User: The target is the Mut7-C RNAse domain-containing protein from Candidatus Rokubacteria bacterium.

Target sequence: MRRRAAVPKPPTPRLAPLSERIGVLLRRAQPFAYCDACLADYFVAPLSAAQRAARLVGATDGFSRKLRRCRTCHELTDVTWRVRPVSSFLSWGSRGA

Starting binder sequence: KKKKKIKKQYRRMKRIAKEFDLSPEIKKELLSNFLASLEESGGKKRSDKRMRRNIRNFVQGQRDYQELLAAEAQ

Folding the sequences together gives this model.
């Protein structure tokens, strides 16, 4: 009878979308860039899903997507990576640039 | 024939996943993603070692996300 979901605890009990998980990976792997095929293998996802998710991430502020060599497979193909943000403000605001 | 290959590889992943203590949500998404990947590839085989690595990476990705959320909440 315990309520867990009524007050979402942080209210995030579910699995993150693939695009969010890709974003986290790229933040930790900064500045390395990875292609869709290598991301698909890493996250156990179909290539089409990884491509779509990586395109979303690449369109997000703070990320880039271009034709470059993949860090893992070295293929010249579309890759996505985290761009180092500009120095943060003194406060902890969400805008660290 | 593709259906038989896909079903066989799917059952292998399900069996290997039992070796991990996965939450129902993670297991469901892992298997759904794996099935979709098999359908794209026509049932392409993976080694047991690769499947275990895939599961570990999948779980680690979720943990990394939760850690990021927790850090941002501070």
């Amino acid at each position: 009878m315990r309520r867990r979901a009524a007050v979402p605890k942080p209210p995030t009990p579910r699995l993150a979308p693939l695009s969010e998980r890709i974003g986290v990976l790229l933040r930790r792997a900064q500045p390395f860039a990875y292609c869709d095929a290598c991301l698909a293998d890493y996250f156990v996802a179909p290539l089409s899903a990884a491509q779509r998710a990586a395109r979303l991430v690449g369109a997000t502020d703070g990320f880039s997507r271009k034709l470059r060599r993949c860090r893992t497979c070295h293929e010249l193909t579309d890759v996505t990576w985290r761009v180092r943000p500009v120095s943060s403000f003194l406060s902890w605001g969400s805008r660290g640039a | 024939k593709k259906k038989k290959k896909i079903k066989k590889q799917y059952r292998r992943m399900k069996r290997i996943a039992k070796e991990f203590d996965l939450s129902p949500e993670i297991k469901k998404e892992l298997l759904s993603n794996f099935l979709a990947s098999l359908e794209e590839s026509g049932g392409k085989k993976r080694s047991d070692k690769r499947m275990r690595r895939n599961i570990r990476n999948f779980v680690q990705g979720q943990r990394d996300y939760q850690e990021l959320l927790a850090a941002e909440a501070q």

Reply: All structures and binding outcomes here are computed, not measured.

User: Describe the change in predicted affinity resulting from Leu68Ala in the binder.

Reply: Predicted affinity rises. In helix 3, leucine only grazes the target's Val24 and Arg27, whereas alanine settles against Val24, perhaps because a smaller side chain fits more closely. Binder Gln62 loses its hydrogen bond to the backbone of target Ala16, but this candidate becomes the parent sequence.

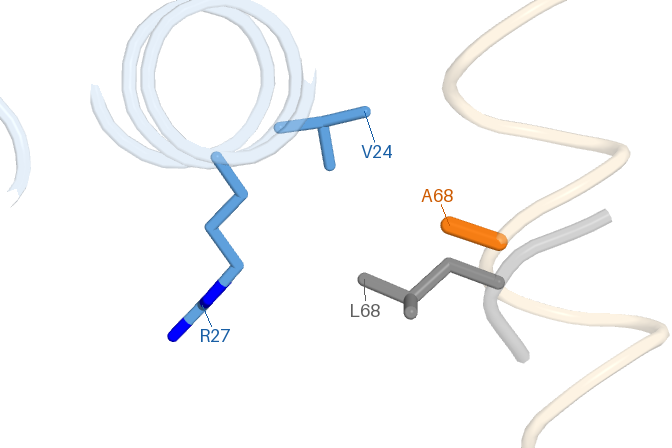
Leu68Ala beside target Val24 and Arg27, with the old side chain gray, the new one orange and target residues blue. These views use one predicted model apiece and draw its polar contacts as dashes; only those that persist from model to model count as bonds in the text.

User: Is binding gained or reduced with Glu67Arg?

Reply: Sharply reduced, the predictions say. Glu67 in helix 3 forms a salt bridge with target Arg28, while arginine finds no lasting contact and probably repels that like charge. Binder Gln62 regains its bond to target Ala16, without making up the loss.

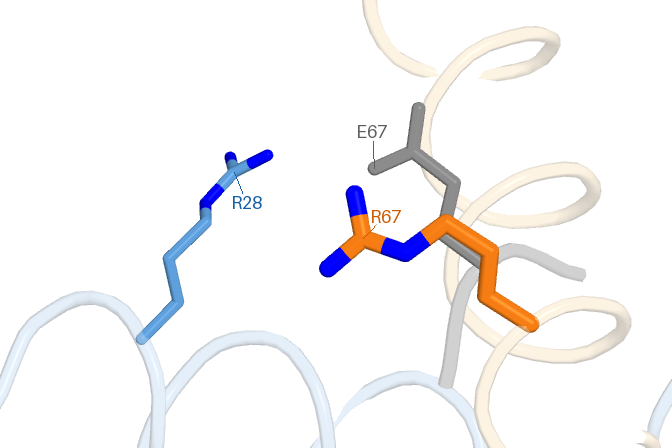
Glu67Arg with target Arg28.

User: For binding to the target, is Gln62Leu/Glu67Ser an upgrade or a downgrade?

Reply: A large predicted downgrade, with no reliable bound arrangement. In the parent sequence, Gln62 rests against target Leu15 and Glu67 pairs with target Arg28. Both swaps remove polar chemistry from helix 3, but this candidate cannot separate their effects.

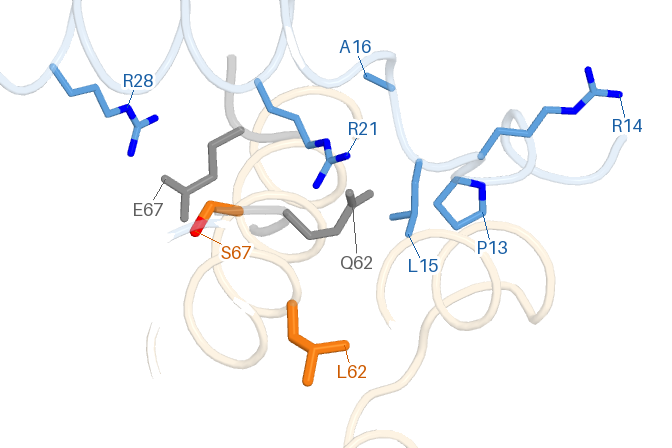
Gln62Leu/Glu67Ser overlaid on the earlier pose, near target Leu15 and Arg28.

User: How does predicted affinity change with Glu29Asp/Ile55Val?

Reply: It rises. Position 29 in helix 2 keeps touching target Leu15, and position 55 in helix 3 has no steady target contact with either residue. Binder Glu25 now meets target Thr12. Neither shortened side chain can take sole credit, and both enter the parent sequence.

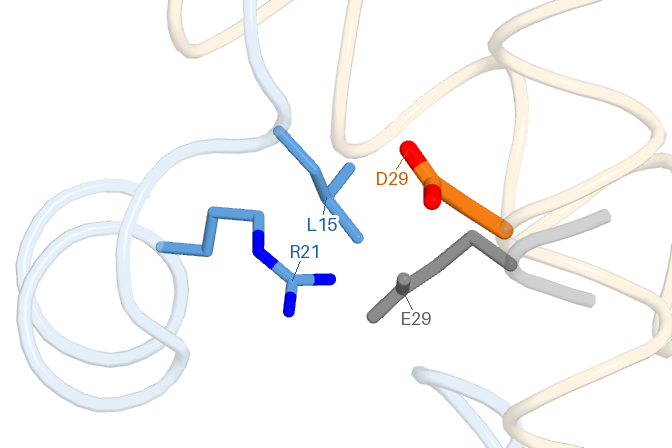
Glu29Asp with target Leu15 and Arg21.

User: Does Asn33Phe/Glu40Ala gain or lose binding?

Reply: Predicted binding drops steeply, and the binder cannot be placed with confidence. Both positions lie in helix 2. Asn33 only brushes the target around Leu15 and Val44. Glu40, however, lies against target Pro46 and Leu47 and hydrogen-bonds to the Leu47 and Ser48 backbone and the Ser48 side chain. Alanine cannot supply those bonds, though phenylalanine's bulk may also matter.

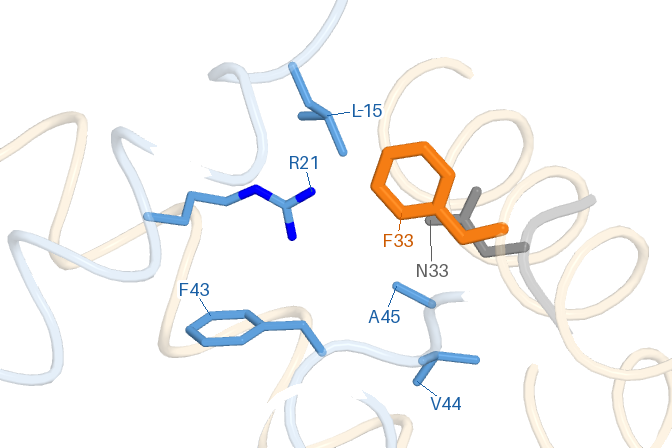
Asn33Phe near target Leu15, Phe43 and Val44.

User: Is Glu67Trp an upgrade or a downgrade?

Reply: A major downgrade in predicted binding. Tryptophan gives up the salt bridge to target Arg28 and finds no steady replacement, and binder Glu25 leaves target Thr12. A large ring seems no substitute for the negative charge.

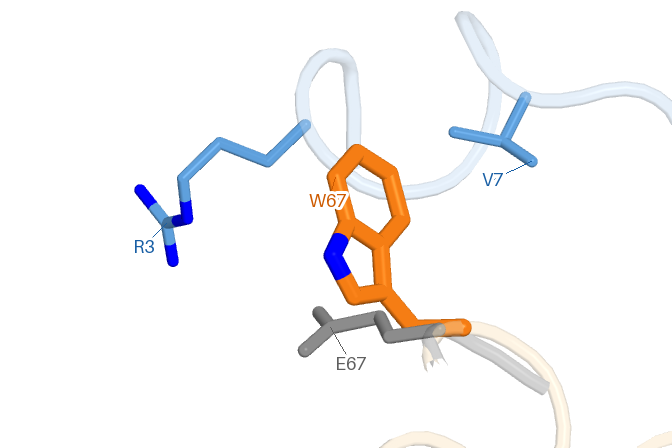
Glu67Trp with target Arg3 and Val7, the old binder overlaid on the new pose.

User: Describe what Ser37Tyr does to predicted affinity.

Reply: It falls a long way. In helix 2, serine and tyrosine alike only skim target Ala45 and Pro46, and the binder's Glu25 contact with target Thr12 disappears. The contacts do not explain so large a drop.

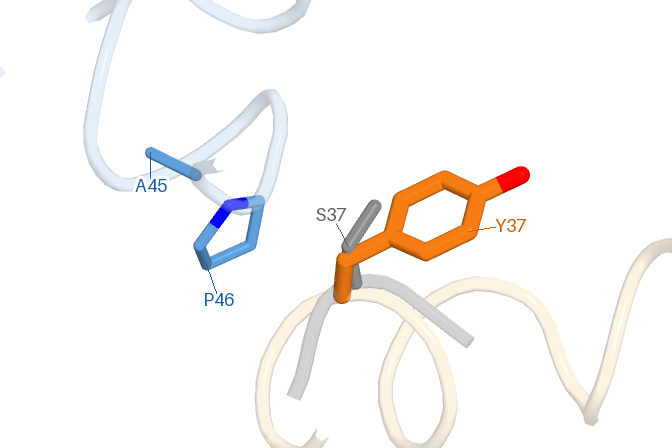
Ser37Tyr with target Ala45 and Pro46.

User: Is binding gained or reduced with Leu30Ile/Arg50Lys?

Reply: Greatly reduced, as modelled. In helix 2, isoleucine loosens leucine's hold on target Val44. In helix 3, lysine keeps the salt bridge to target Asp41, but binder Arg46 and Arg53 lose theirs, and binder Glu25 leaves target Thr12. Even conservative swaps can disturb their neighbours, though either could be responsible.

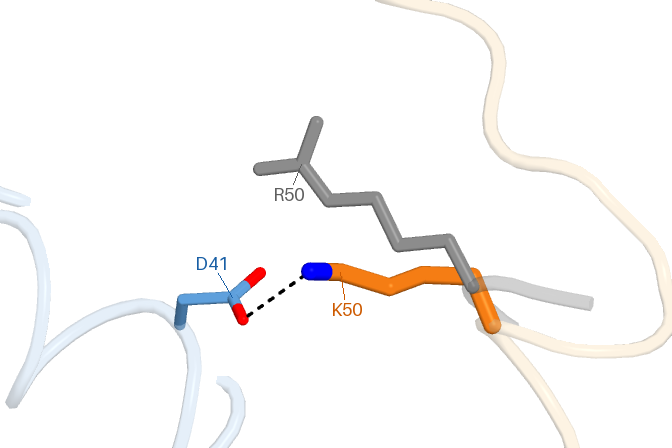
Arg50Lys with target Asp41.

User: Is the Glu40Lys candidate an upgrade or a downgrade?

Reply: A steep predicted downgrade. Glutamate's hydrogen bonds to target Leu47 and Ser48 vanish, and lysine merely grazes Pro46 and Ser48. Backbone NH groups there probably need an acceptor, which lysine's side chain lacks. A new bond from binder Gln62 to the target's Arg14 backbone does not compensate.

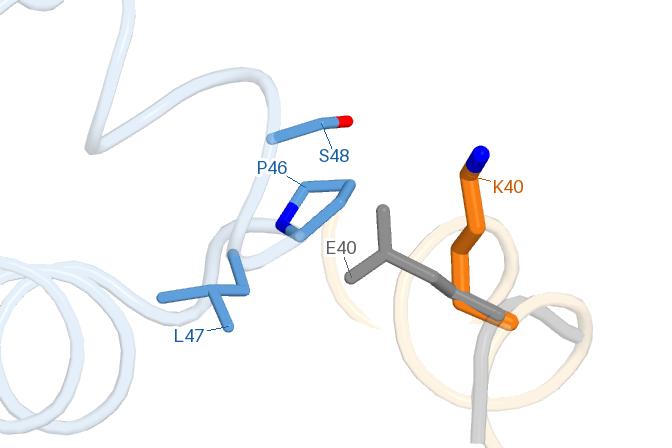
Glu40Lys with target Pro46, Leu47 and Ser48.

User: What happens to predicted affinity with Asn57Tyr?

Reply: It falls sharply. Both residues lie against target Tyr42 from helix 3, so the ring adds no new partner, and binder Glu25 loses target Thr12. The contacts leave the size of the loss unexplained.

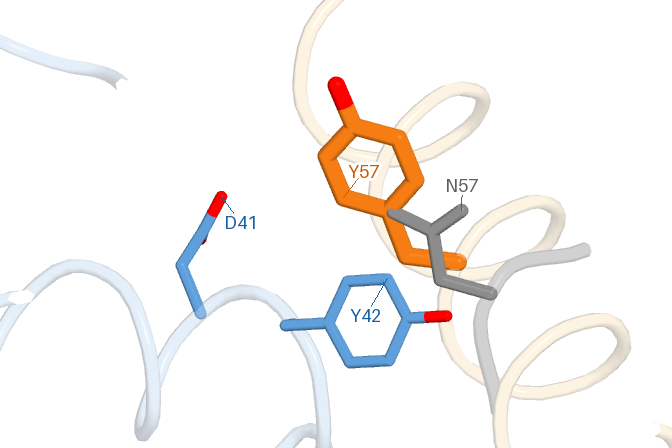
Asn57Tyr with target Asp41 and Tyr42.

User: Is binding gained or reduced with Glu40Asp?

Reply: Much reduced, by prediction. Aspartate keeps the contact with target Pro46 and the bond to the Leu47 backbone, but loses its bonds to Ser48 and its packing against Leu47. Binder Glu25 and Phe58 also lose target Thr12 and Phe43, respectively. The charge is unchanged, so glutamate's extra reach appears to matter.

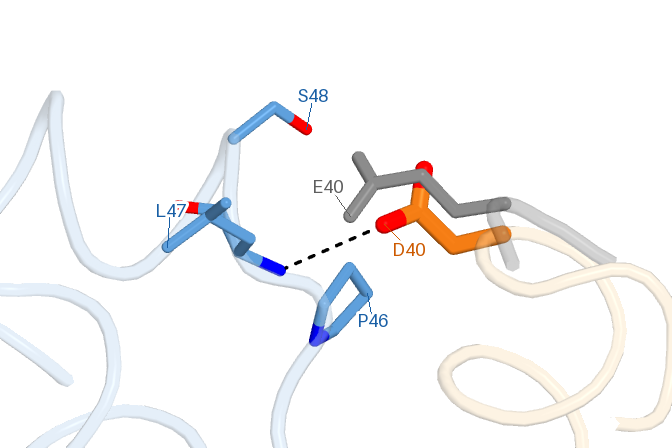
Glu40Asp with target Pro46, Leu47 and Ser48.

User: For binding, is Asp29Ala an upgrade or a downgrade?

Reply: A predicted upgrade. Alanine keeps the contact with target Leu15, and a small nonpolar group plausibly suits that leucine better than a charged one. Binder Gln62 gains a hydrogen bond to the target's Arg14 backbone, while binder Glu25 leaves target Thr12. This becomes the parent sequence.

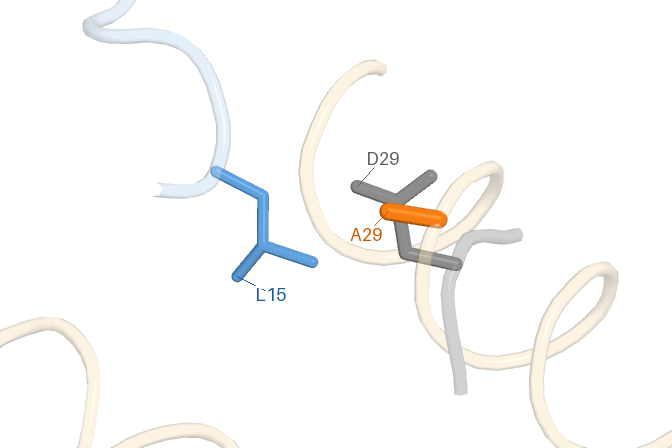
Asp29Ala with target Leu15.

User: Describe the change in predicted affinity from Gln62Tyr/Glu67Pro.

Reply: It falls heavily. Tyrosine lies along target Pro13, Arg14 and Leu15 but lacks glutamine's bonds to the Arg14 and Ala16 backbone. Proline drops the bridge to target Arg28 and may distort helix 3. Binder Asn33 gains target Val44, but binder Asn54, Phe58 and Ala68 each lose a contact. Either swap could contribute.

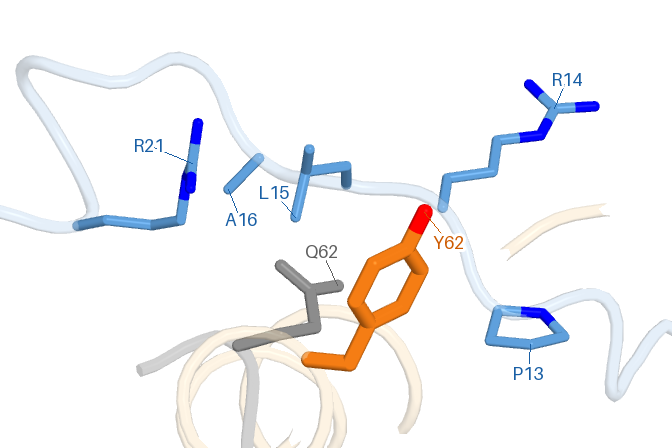
Gln62Tyr near target Pro13, Arg14, Leu15 and Ala16.

User: Does Glu25Phe/Glu40Ala gain or lose binding?

Reply: The predicted loss is large, and no dependable pose emerges. Glu25 in helix 2 only brushes the target loop from Thr12 to Arg14. Removing Glu40's hydrogen bonds is the likelier cause, given the single swaps there, but it is not isolated here.

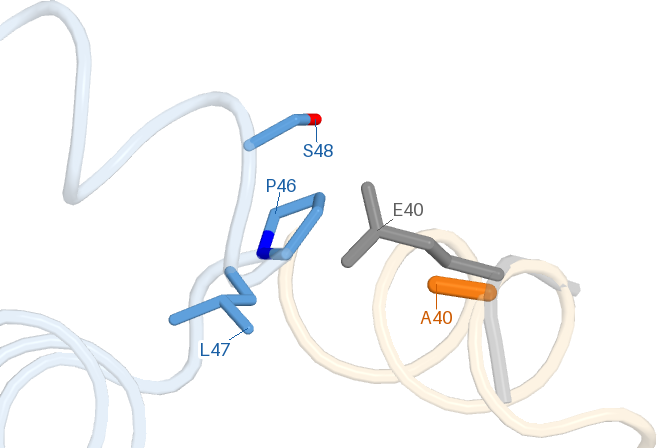
Glu40Ala overlaid on the earlier pose, with target Pro46, Leu47 and Ser48.

User: Is Asn33Val/Glu40Asn an upgrade or a downgrade?

Reply: A large predicted downgrade, with the binder's placement uncertain. Asn33 makes only glancing contacts. At position 40, asparagine is shorter than glutamate and uncharged, so it may fail to hold target Leu47 and Ser48. Valine could share the blame.

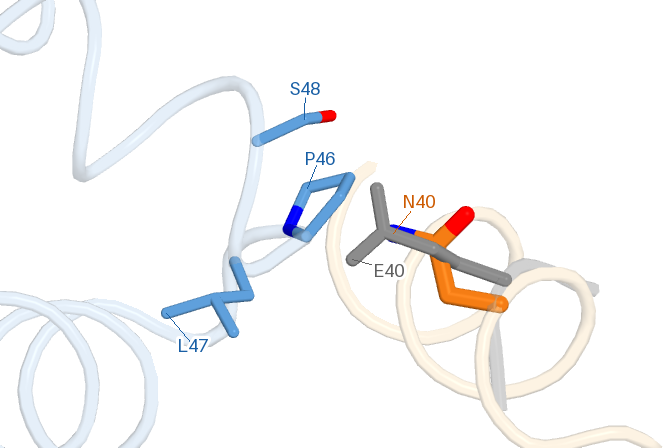
Glu40Asn overlaid on the earlier pose, with target Pro46, Leu47 and Ser48.

User: How does predicted affinity respond to Asn57Trp/Gln60Trp?

Reply: It falls markedly. In helix 3, position 57 still rests on target Tyr42 and position 60 still only skims it. The added bulk brings no new contact, but the reason for the drop is unclear.

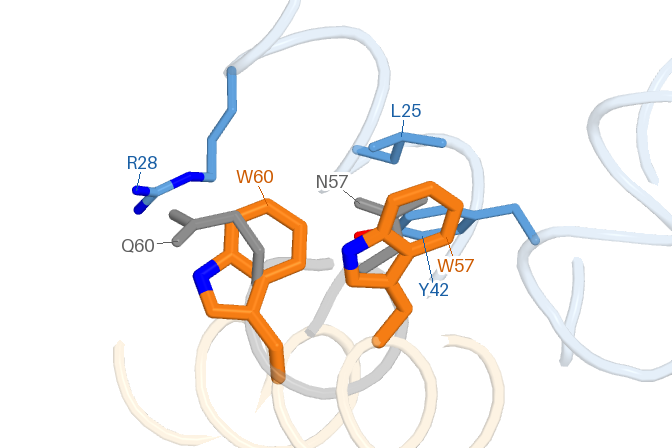
Asn57Trp/Gln60Trp with target Leu25, Arg28 and Tyr42.

User: Is binding gained or reduced with Gln62Leu alone?

Reply: Strongly reduced in the prediction, with no trustworthy pose. Glutamine touches target Leu15 and hydrogen-bonds to the Arg14 and Ala16 backbone. Leucine's side chain cannot make those bonds, which suggests this loop needs a polar partner.

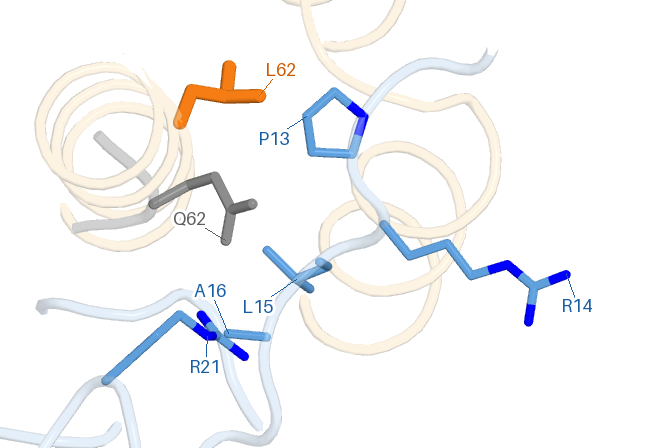
Gln62Leu overlaid on the earlier pose, near target Arg14, Leu15 and Ala16.

User: Is Phe34Asp/Tyr65Gln an upgrade or a downgrade?

Reply: A severe predicted downgrade, without a credible bound arrangement. Phe34 in helix 2 covers target Val44, and Tyr65 in helix 3 spans target Ala16, Glu20 and Val24. Smaller polar residues probably forfeit that hydrophobic packing, though their separate effects are unknown.

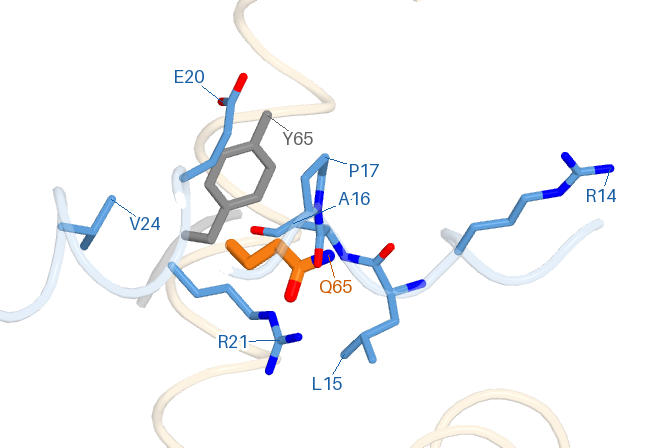
Tyr65Gln overlaid on the earlier pose, near target Ala16, Glu20 and Val24.

User: Which design comes out best overall?

Reply: The one carrying Glu29Ala/Ile55Val/Leu68Ala. Its modelled interface is confident, and its predicted binding is far better than the starting binder's.

Final sequence: KKKKKIKKQYRRMKRIAKEFDLSPEIKKALLSNFLASLEESGGKKRSDKRMRRNVRNFVQGQRDYQEALAAEAQ

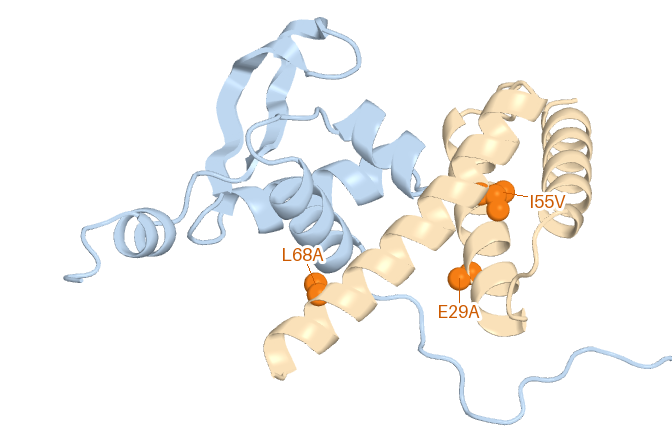
The final complex, with the target pale blue, the binder pale orange and side chains that differ from the start as orange spheres.

User: What does this target want from a binder?

Reply: The predictions favor glutamate at binder position 40 to reach target Leu47 and Ser48, glutamine at 62 for the backbone of target Arg14 and Ala16, and glutamate at 67 opposite target Arg28. Single swaps support each. The model also pairs binder Asp64 with target Arg28, and binder Arg46, Arg50 and Asn54 with target Asp41.

Binder Leu30, Phe34 and Phe58 cover target Val44, and binder Tyr65 lies against target Val24, although these are not tested individually. Small alanines are favored at binder positions 29 and 68, facing target Leu15 and Val24.

The predictions argue against shortening Glu40, removing or reversing the charge at 40 or 67, making 62 hydrophobic, and placing large aromatics at 37 or 57.